# Shaping a nanobody against the Veg protein

The target is the Veg protein from Bacillota, or possibly one domain of it.

Target sequence: MNQMEMIKRELEQYIGKRVILRANKGRKRFVTRFGEIKAVYPSLFVVEVENGDEMTTSSYTYSDVLTSTVAVTVIDEEIEFEDVQII

Starting nanobody, numbered sequentially along the chain: EVQLVESGGGLVQPGGSLTLSCAASGSIFDILVWAWYRQAPGKKRELVAGILSDGSAVYMDSVKGRFTISRDNAKNSVYLQMNSLRAEDTAVYYCAAFTGTSLRNSYWGQGTLVTVSS

Modelled complex:
């Protein structure tokens, strides 16, 4: 099982859970938002992200997690803040 | 060394209010996320509320409208105002702090007990 499939399987366990999403916007700028994992598909996953009083939907590939373009940390349950990425 | 110290827990009747406080000691800076968690007897620890450095907050559904999280960056502190308390809010409440650009740098308090009972 490759690392992208492992990431996909990890994210599937957390559908519906609260997360902190950190996205690299280039030039070492990071945007940090609260969100929720909404769906996991064969080639991408979908997060619902809080931006002020609005909710927006973003999608990312599993390669985005592998390359640290996005980091997802589950904050909703007994587990400590953990990224789903493999570092 | 950084330590988080919770205070404000206690015994309160249903419908009552409490304010929890948590302060970071030492030279901790750039706290990106403050959060409150709780753990009731026999249950898993769960997120109650979290707040980002820009003031954006998230709440678990059962406390929305009753609890308010706030932070005071100058005092390196986080607060949880708990109103309209119910028996199911009984738990040990923990504060947590996440620093820097890495959310893996976490600090946790020792917990403060909140008991809601007649």
């Amino acid at each position: 099982m490759n690392q992208m499939e492992m990431i996909k399987r990890e994210l599937e366990q957390y559908i519906g859970k609260r997360v902190i999403l950190r996205a690299n916007k280039g030039r070492k700028r990071f945007v940090t938002r609260f969100g929720e994992i909404k769906a996991v598909y064969p080639s991408l996953f979908v997060v619902e992200v809080e931006n002020g009083d609005e909710m927006t939907t973003s999608s990312y590939t599993y390669s985005d997690v592998l390359t640290s373009t996005v980091a997802v940390t589950v904050i909703d349950e007994e587990i400590e803040f953990e990224d789903v990425q493999i570092i | 060394e950084v330590q988080l110290v919770e205070s404000g827990g206690g015994l309160v009747q249903p419908g009552g209010s409490l304010t929890l406080s948590c302060a970071a000691s030492g030279s901790i800076f750039d706290i990106l996320v403050w959060a409150w968690y709780r753990q009731a007897p026999g249950k898993k620890r769960e997120l109650v509320a979290g707040i980002l450095s820009d003031g954006s907050a998230v709440y678990m559904d059962s406390v929305k409208g009753r609890f308010t999280i706030s932070r005071d960056n100058a005092k390196n502190s986080v607060y949880l105002q708990m109103n309209s308390l119910r028996a199911e809010d009984t738990a040990v409440y923990y504060c947590a702090a996440f620093t820097g650009t890495s959310l893996r740098n976490s600090y946790w308090g020792q917990g403060t007990l909140v008991t809601v009972s007649s």

All structures and effects on binding described here are computed, not measured.

## The CDR loops and the Veg strands

The first variant puts phenylalanine in place of Leu32 and leucine in place of Phe98 in the nanobody. Predicted affinity holds about level, so the starting sequence remains the working design. In a shifted pose, residue 32 trades Veg Thr32 for Arg22, while Leu98 keeps Veg Phe81 and adds Thr73.

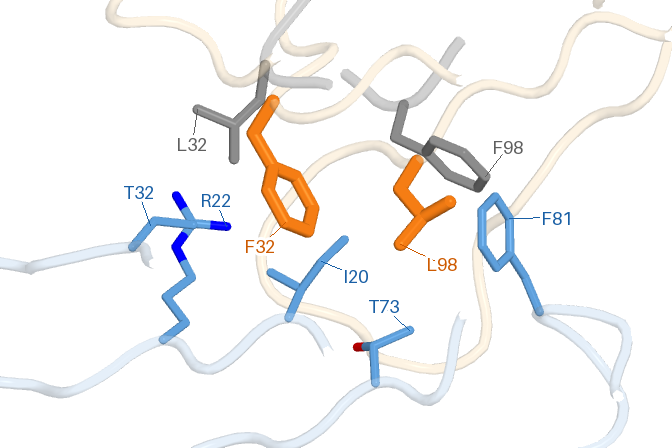
Phe32 and Leu98 (orange) over the old side chains (gray), with Veg Arg22, Thr32, Thr73 and Phe81 (blue). In every panel, a dashed line is a polar contact in that particular model; only those that persist from model to model count as bonds in the text.

With proline in place of Ala35, phenylalanine in place of Leu52, serine in place of Ala57 and tyrosine in place of Arg104, predicted affinity falls. No reliable complex emerges. Proline may distort the fold, or the ring may fit poorly where Leu52 lay against Veg Thr32, Arg33 and Phe34.

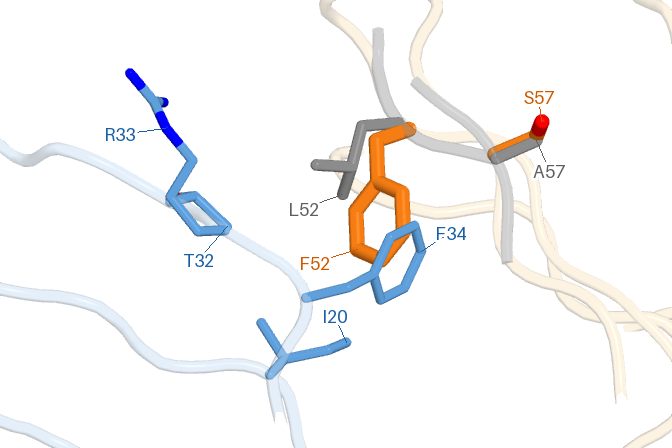
Phe52 and Ser57 laid onto the earlier pose, with Veg Thr32, Arg33 and Phe34.

Alanine in place of Leu52, aspartate in place of Val58 and serine in place of Arg104 leave predicted affinity essentially unchanged and are not kept. The nanobody docks differently: Ala52 meets Veg Arg22, while Asp58 takes over Veg Thr32 and Arg33, perhaps compensating for the missing leucine.

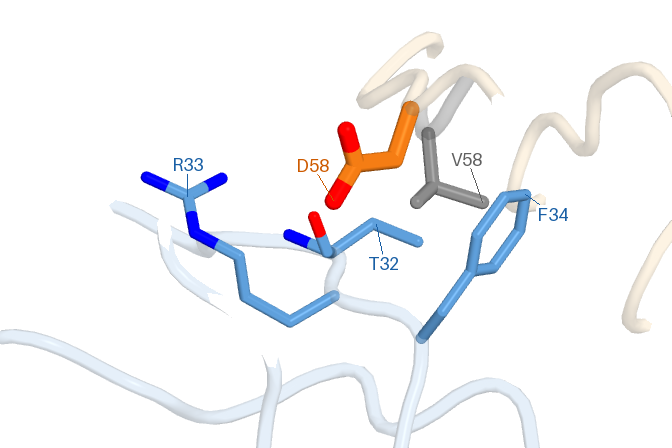
Asp58 with Veg Thr32, Arg33 and Phe34, the old binder laid onto the new pose.

A variant with isoleucine in place of Val33, lysine in place of Gly50 and glycine in place of Phe98 underperforms in silico. Its placement is uncertain. Lysine may crowd Veg Phe34, and glycine removes the ring that rested on Veg Phe81.

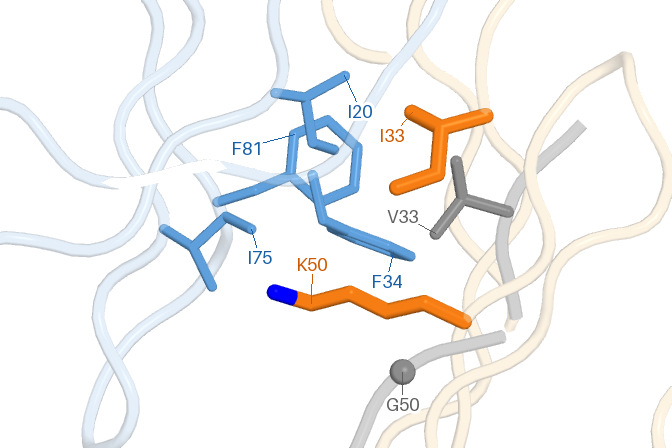
Ile33 and Lys50 with Veg Ile20, Phe34, Ile75 and Phe81.

## Around Veg Phe34 and Phe81

Isoleucine in place of Ser56 and phenylalanine in place of Ser106 raise predicted affinity, and both enter the working design. Residue 106, previously without a lasting contact, now lies against Veg Phe81, while Ile56 only grazes Veg Arg33, Phe34 and Gly52. The pose shifts, bringing Phe98 onto Veg Ile20. Burying more nonpolar surface plausibly explains the gain.

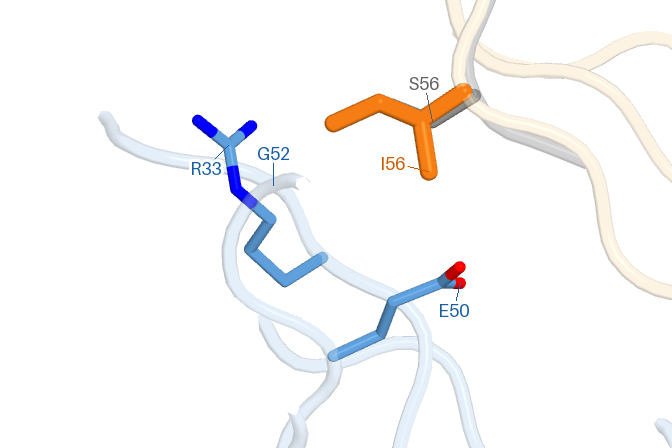
Ile56 with Veg Arg33, Glu50 and Gly52.

Proline in place of Leu52, paired with serine in place of Arg104, is computed to be unfavorable. No convincing pose is found. Proline probably cannot match leucine's reach across Veg Thr32 to Phe34, and it may strain CDR2.

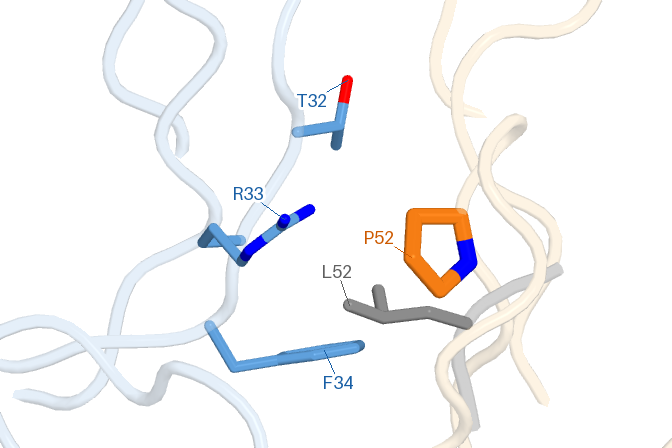
Pro52 with Veg Thr32, Arg33 and Phe34.

Next come leucine in place of Val33, asparagine in place of Val58, serine in place of Gly100 and serine in place of Arg104. Predicted affinity increases, and all four are kept. Like valine, Asn58 rests on Veg Phe34, but its amide also hydrogen-bonds to Veg Arg18 and Glu50, which may suit this charged border. Leu33 keeps Veg Phe34 but lacks valine's contact with Ile20, and a backbone hydrogen bond to Veg Arg18 passes from the binder's Tyr59 to Leu47.

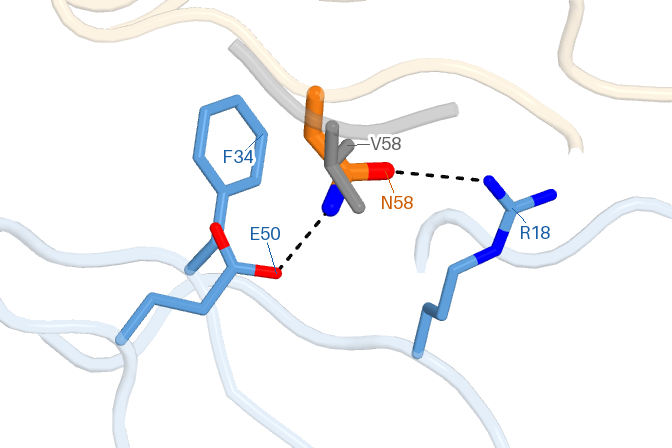
Asn58 with Veg Arg18, Phe34 and Glu50.

## CDR3 at Veg Thr73, and CDR2 alongside

With threonine in place of Trp34, threonine in place of Ala57 and leucine in place of Phe98, predicted affinity rises, making this the working design. Neither threonine engages the target much. Leu98 keeps Veg Thr73 and releases Ile20, while the binder's Leu103 gains contact with Veg Arg22 and a backbone hydrogen bond to Thr73. Smaller side chains may let CDR3 settle closer, though Leu98 brought no net gain alongside Phe32 earlier.

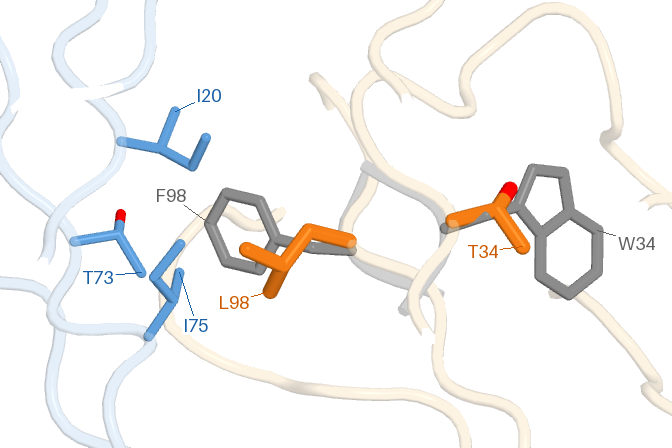
Leu98 and Thr34 with Veg Ile20, Thr73 and Ile75.

Valine in place of Leu52, phenylalanine in place of Tyr59 and aspartate in place of Ser100 lower predicted affinity. The shorter valine no longer reaches Veg Arg33, Ile56 loses Veg Phe34, and Leu103 loses Veg Arg22. Positions 59 and 100 remain peripheral, so looser packing is a likely cause.

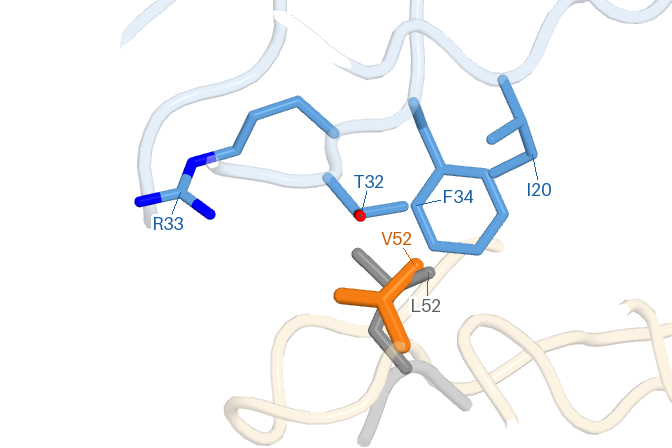
Val52 with Veg Thr32, Arg33 and Phe34.

Given phenylalanine in place of Leu52 and asparagine in place of Leu98, predicted affinity falls sharply. Phe52 retains leucine's partners, but polar Asn98 moves from Veg Thr73 to nonpolar Ile20. As the pose shifts, the framework loses contacts with Veg Ile75, Glu77 and Phe81, which new contacts elsewhere apparently cannot offset.

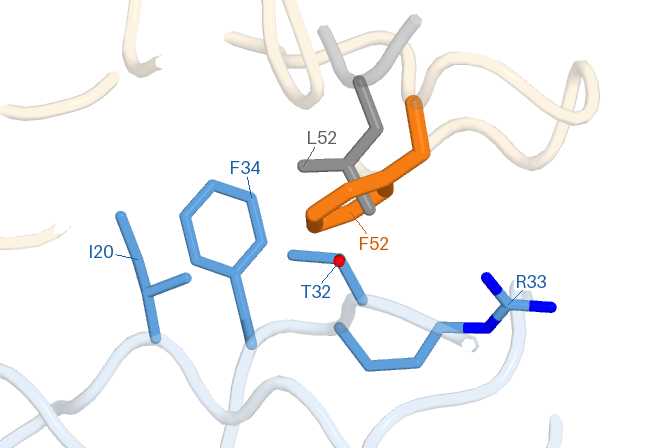
Phe52 with Veg Ile20, Thr32, Arg33 and Phe34.

The variant carrying threonine in place of Asn58 and arginine in place of Leu98 underperforms in silico. Thr58 keeps the hydrogen bond to Veg Arg18 but loses the one to Glu50. Arg98 only skims Veg Thr73, suggesting that a long, charged side chain fits there less well than leucine.

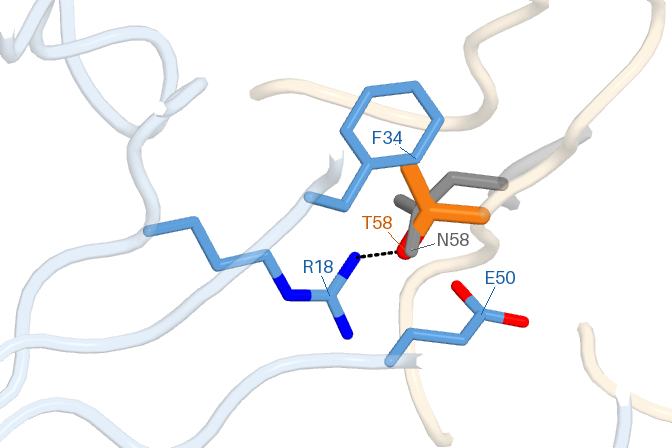
Thr58 with Veg Arg18, Phe34 and Glu50.

## CDR1 and CDR2 across Veg Ile20 and Phe34

Tryptophan in place of Gly50 with tyrosine in place of Leu52 is computed to be strongly unfavorable. The nanobody cannot be placed reliably. Gly50 sat at the edge of Veg Phe34, where there may be no room for two bulky aromatics.

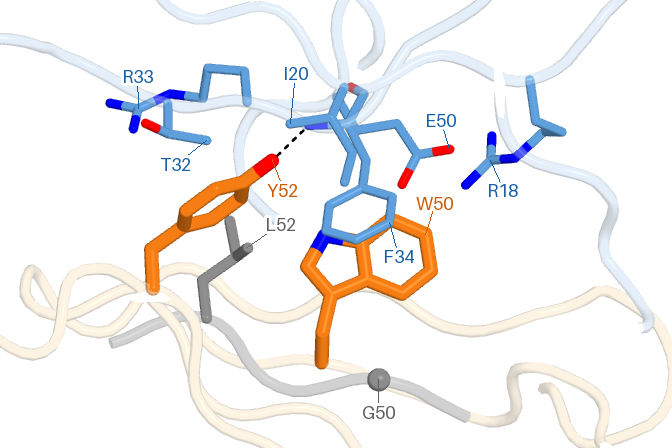
Trp50 and Tyr52 with Veg Arg18, Ile20, Arg33 and Phe34.

Another variant combines phenylalanine in place of Leu33, isoleucine in place of Leu52, isoleucine in place of Thr57 and phenylalanine in place of Asn58. Predicted affinity decreases. Ile52 keeps the same neighbors and Phe33 adds Veg Ile75, but Phe58 forfeits the hydrogen bonds to Veg Arg18 and Glu50, and some framework contacts disappear. Extra hydrophobic bulk seems a poor exchange.

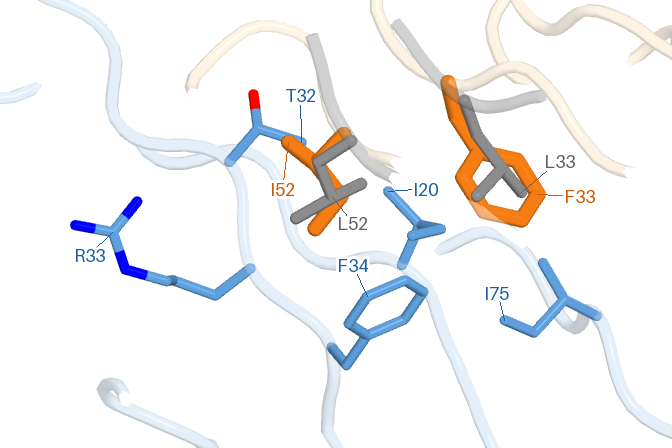
Ile52 and Phe33 with Veg Ile20, Arg33, Phe34 and Ile75.

With valine in place of Leu32, asparagine in place of Leu52, aspartate in place of Thr99 and glutamate in place of Asn105, predicted affinity drops steeply. There is no dependable pose to inspect. Asn52 may sacrifice nonpolar packing, and Glu105 could be repelled by nearby Veg Asp83.

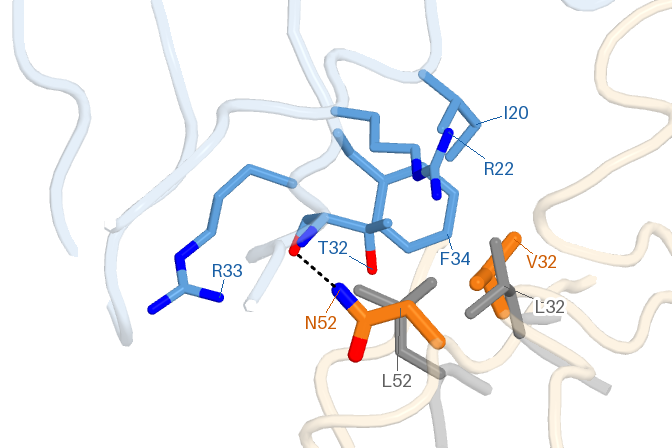
Asn52 and Val32 with Veg Arg22, Thr32, Arg33 and Phe34.

A variant with threonine in place of Ile28, valine in place of Leu32, arginine in place of Thr101 and asparagine in place of Ser102 outperforms the working design in silico and replaces it. Leu32 leaned on Veg Arg22, whereas Val32 merely brushes it and Ile20. The other three make no lasting contact, so the contacts do not explain the gain.

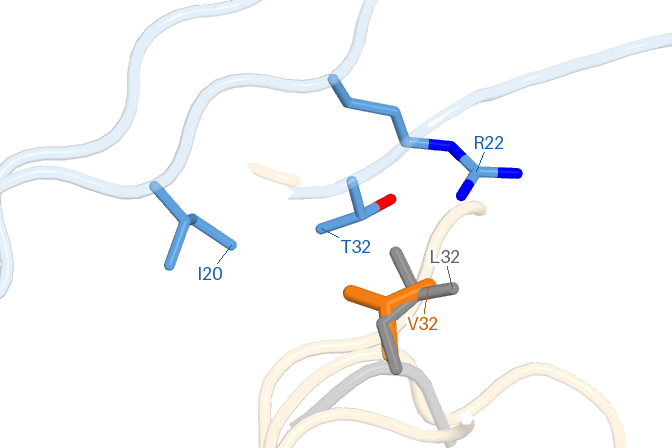
Val32 with Veg Ile20, Arg22 and Thr32.

## CDR2 beside Veg Arg18 and Glu50

Asparagine in place of Asp30, together with aspartate in place of each of Leu52, Ser53 and Asn58, is computed to be highly unfavorable. No trustworthy complex results. The clustered acids may repel one another, and Asp58 cannot donate hydrogen bonds as asparagine can beside Veg Glu50.

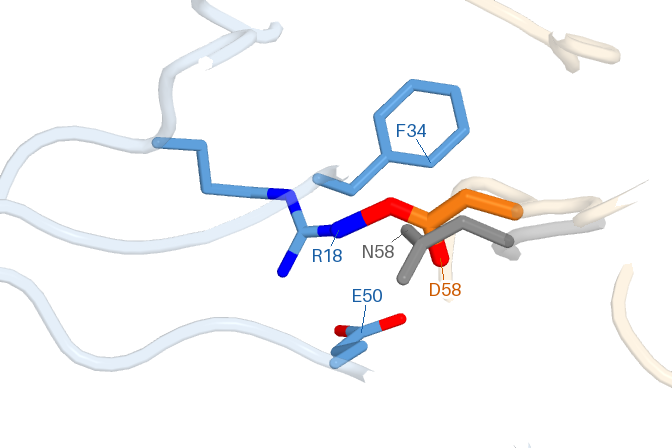
Asp58 with Veg Arg18, Phe34 and Glu50.

Tyrosine in place of Leu52, methionine in place of Thr57 and aspartate in place of Tyr59 greatly decrease predicted affinity. Tyr52 adds a hydrogen bond to the backbone of Veg Phe34, but the pose shifts. Binder residues 58 and 59 lose their hydrogen bonds to Veg Arg18, and Ile56 and Asn58 leave Veg Phe34, losses that probably outweigh the new bond.

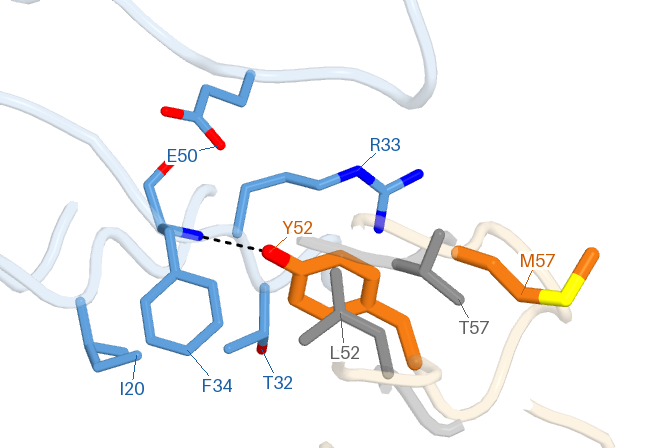
Tyr52 and Met57 with Veg Thr32, Arg33, Phe34 and Glu50.

## The whole interface

The best design is the one that added Thr28, Val32, Arg101 and Asn102. It also inherits Leu33, Thr34, Ile56, Thr57, Asn58, Leu98, Ser100, Ser104 and Phe106. Its predicted affinity is far above the starting nanobody's, though the modelled interface carries only moderate confidence.

Final sequence: EVQLVESGGGLVQPGGSLTLSCAASGSTFDIVLTAWYRQAPGKKRELVAGILSDGITNYMDSVKGRFTISRDNAKNSVYLQMNSLRAEDTAVYYCAALTSRNLSNFYWGQGTLVTVSS

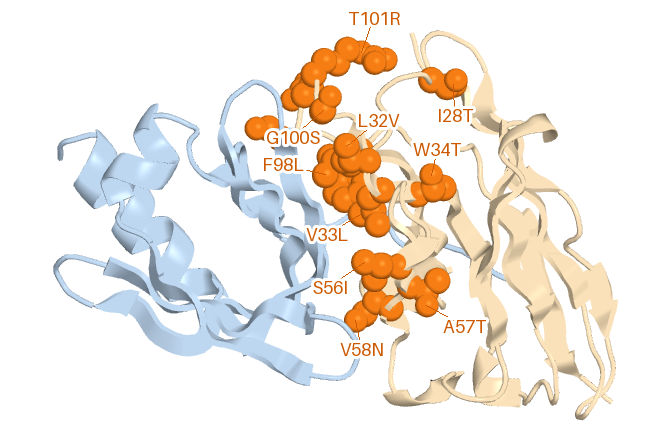
The final complex, with Veg pale blue, the nanobody pale orange and side chains that differ from the start as orange spheres.

Because substitutions always came in groups, preferences at single positions are inferences. The predictions favor medium-sized aliphatic side chains over the Veg strands: Leu52 across Veg Thr32 to Phe34, Leu33 and Ile56 around Veg Phe34, and Leu98 on Veg Ile20 and Thr73. They also favor a neutral amide at position 58 beside Veg Arg18, with backbone hydrogen bonds from Tyr59 to Veg Arg18 and from Leu103 to Veg Thr73. The unchanged framework holds the target's tail, with Lys44 forming a salt bridge to Veg Glu80 and nonpolar side chains meeting Veg Ile75, Phe81, Val84 and Ile86.

The predictions disfavor bulk at position 50, glycine or polar and charged residues at 98, and clustered acids in CDR2. Above all, they favor keeping Leu52: no variant replacing it improves predicted affinity, and the only one that breaks even docks differently.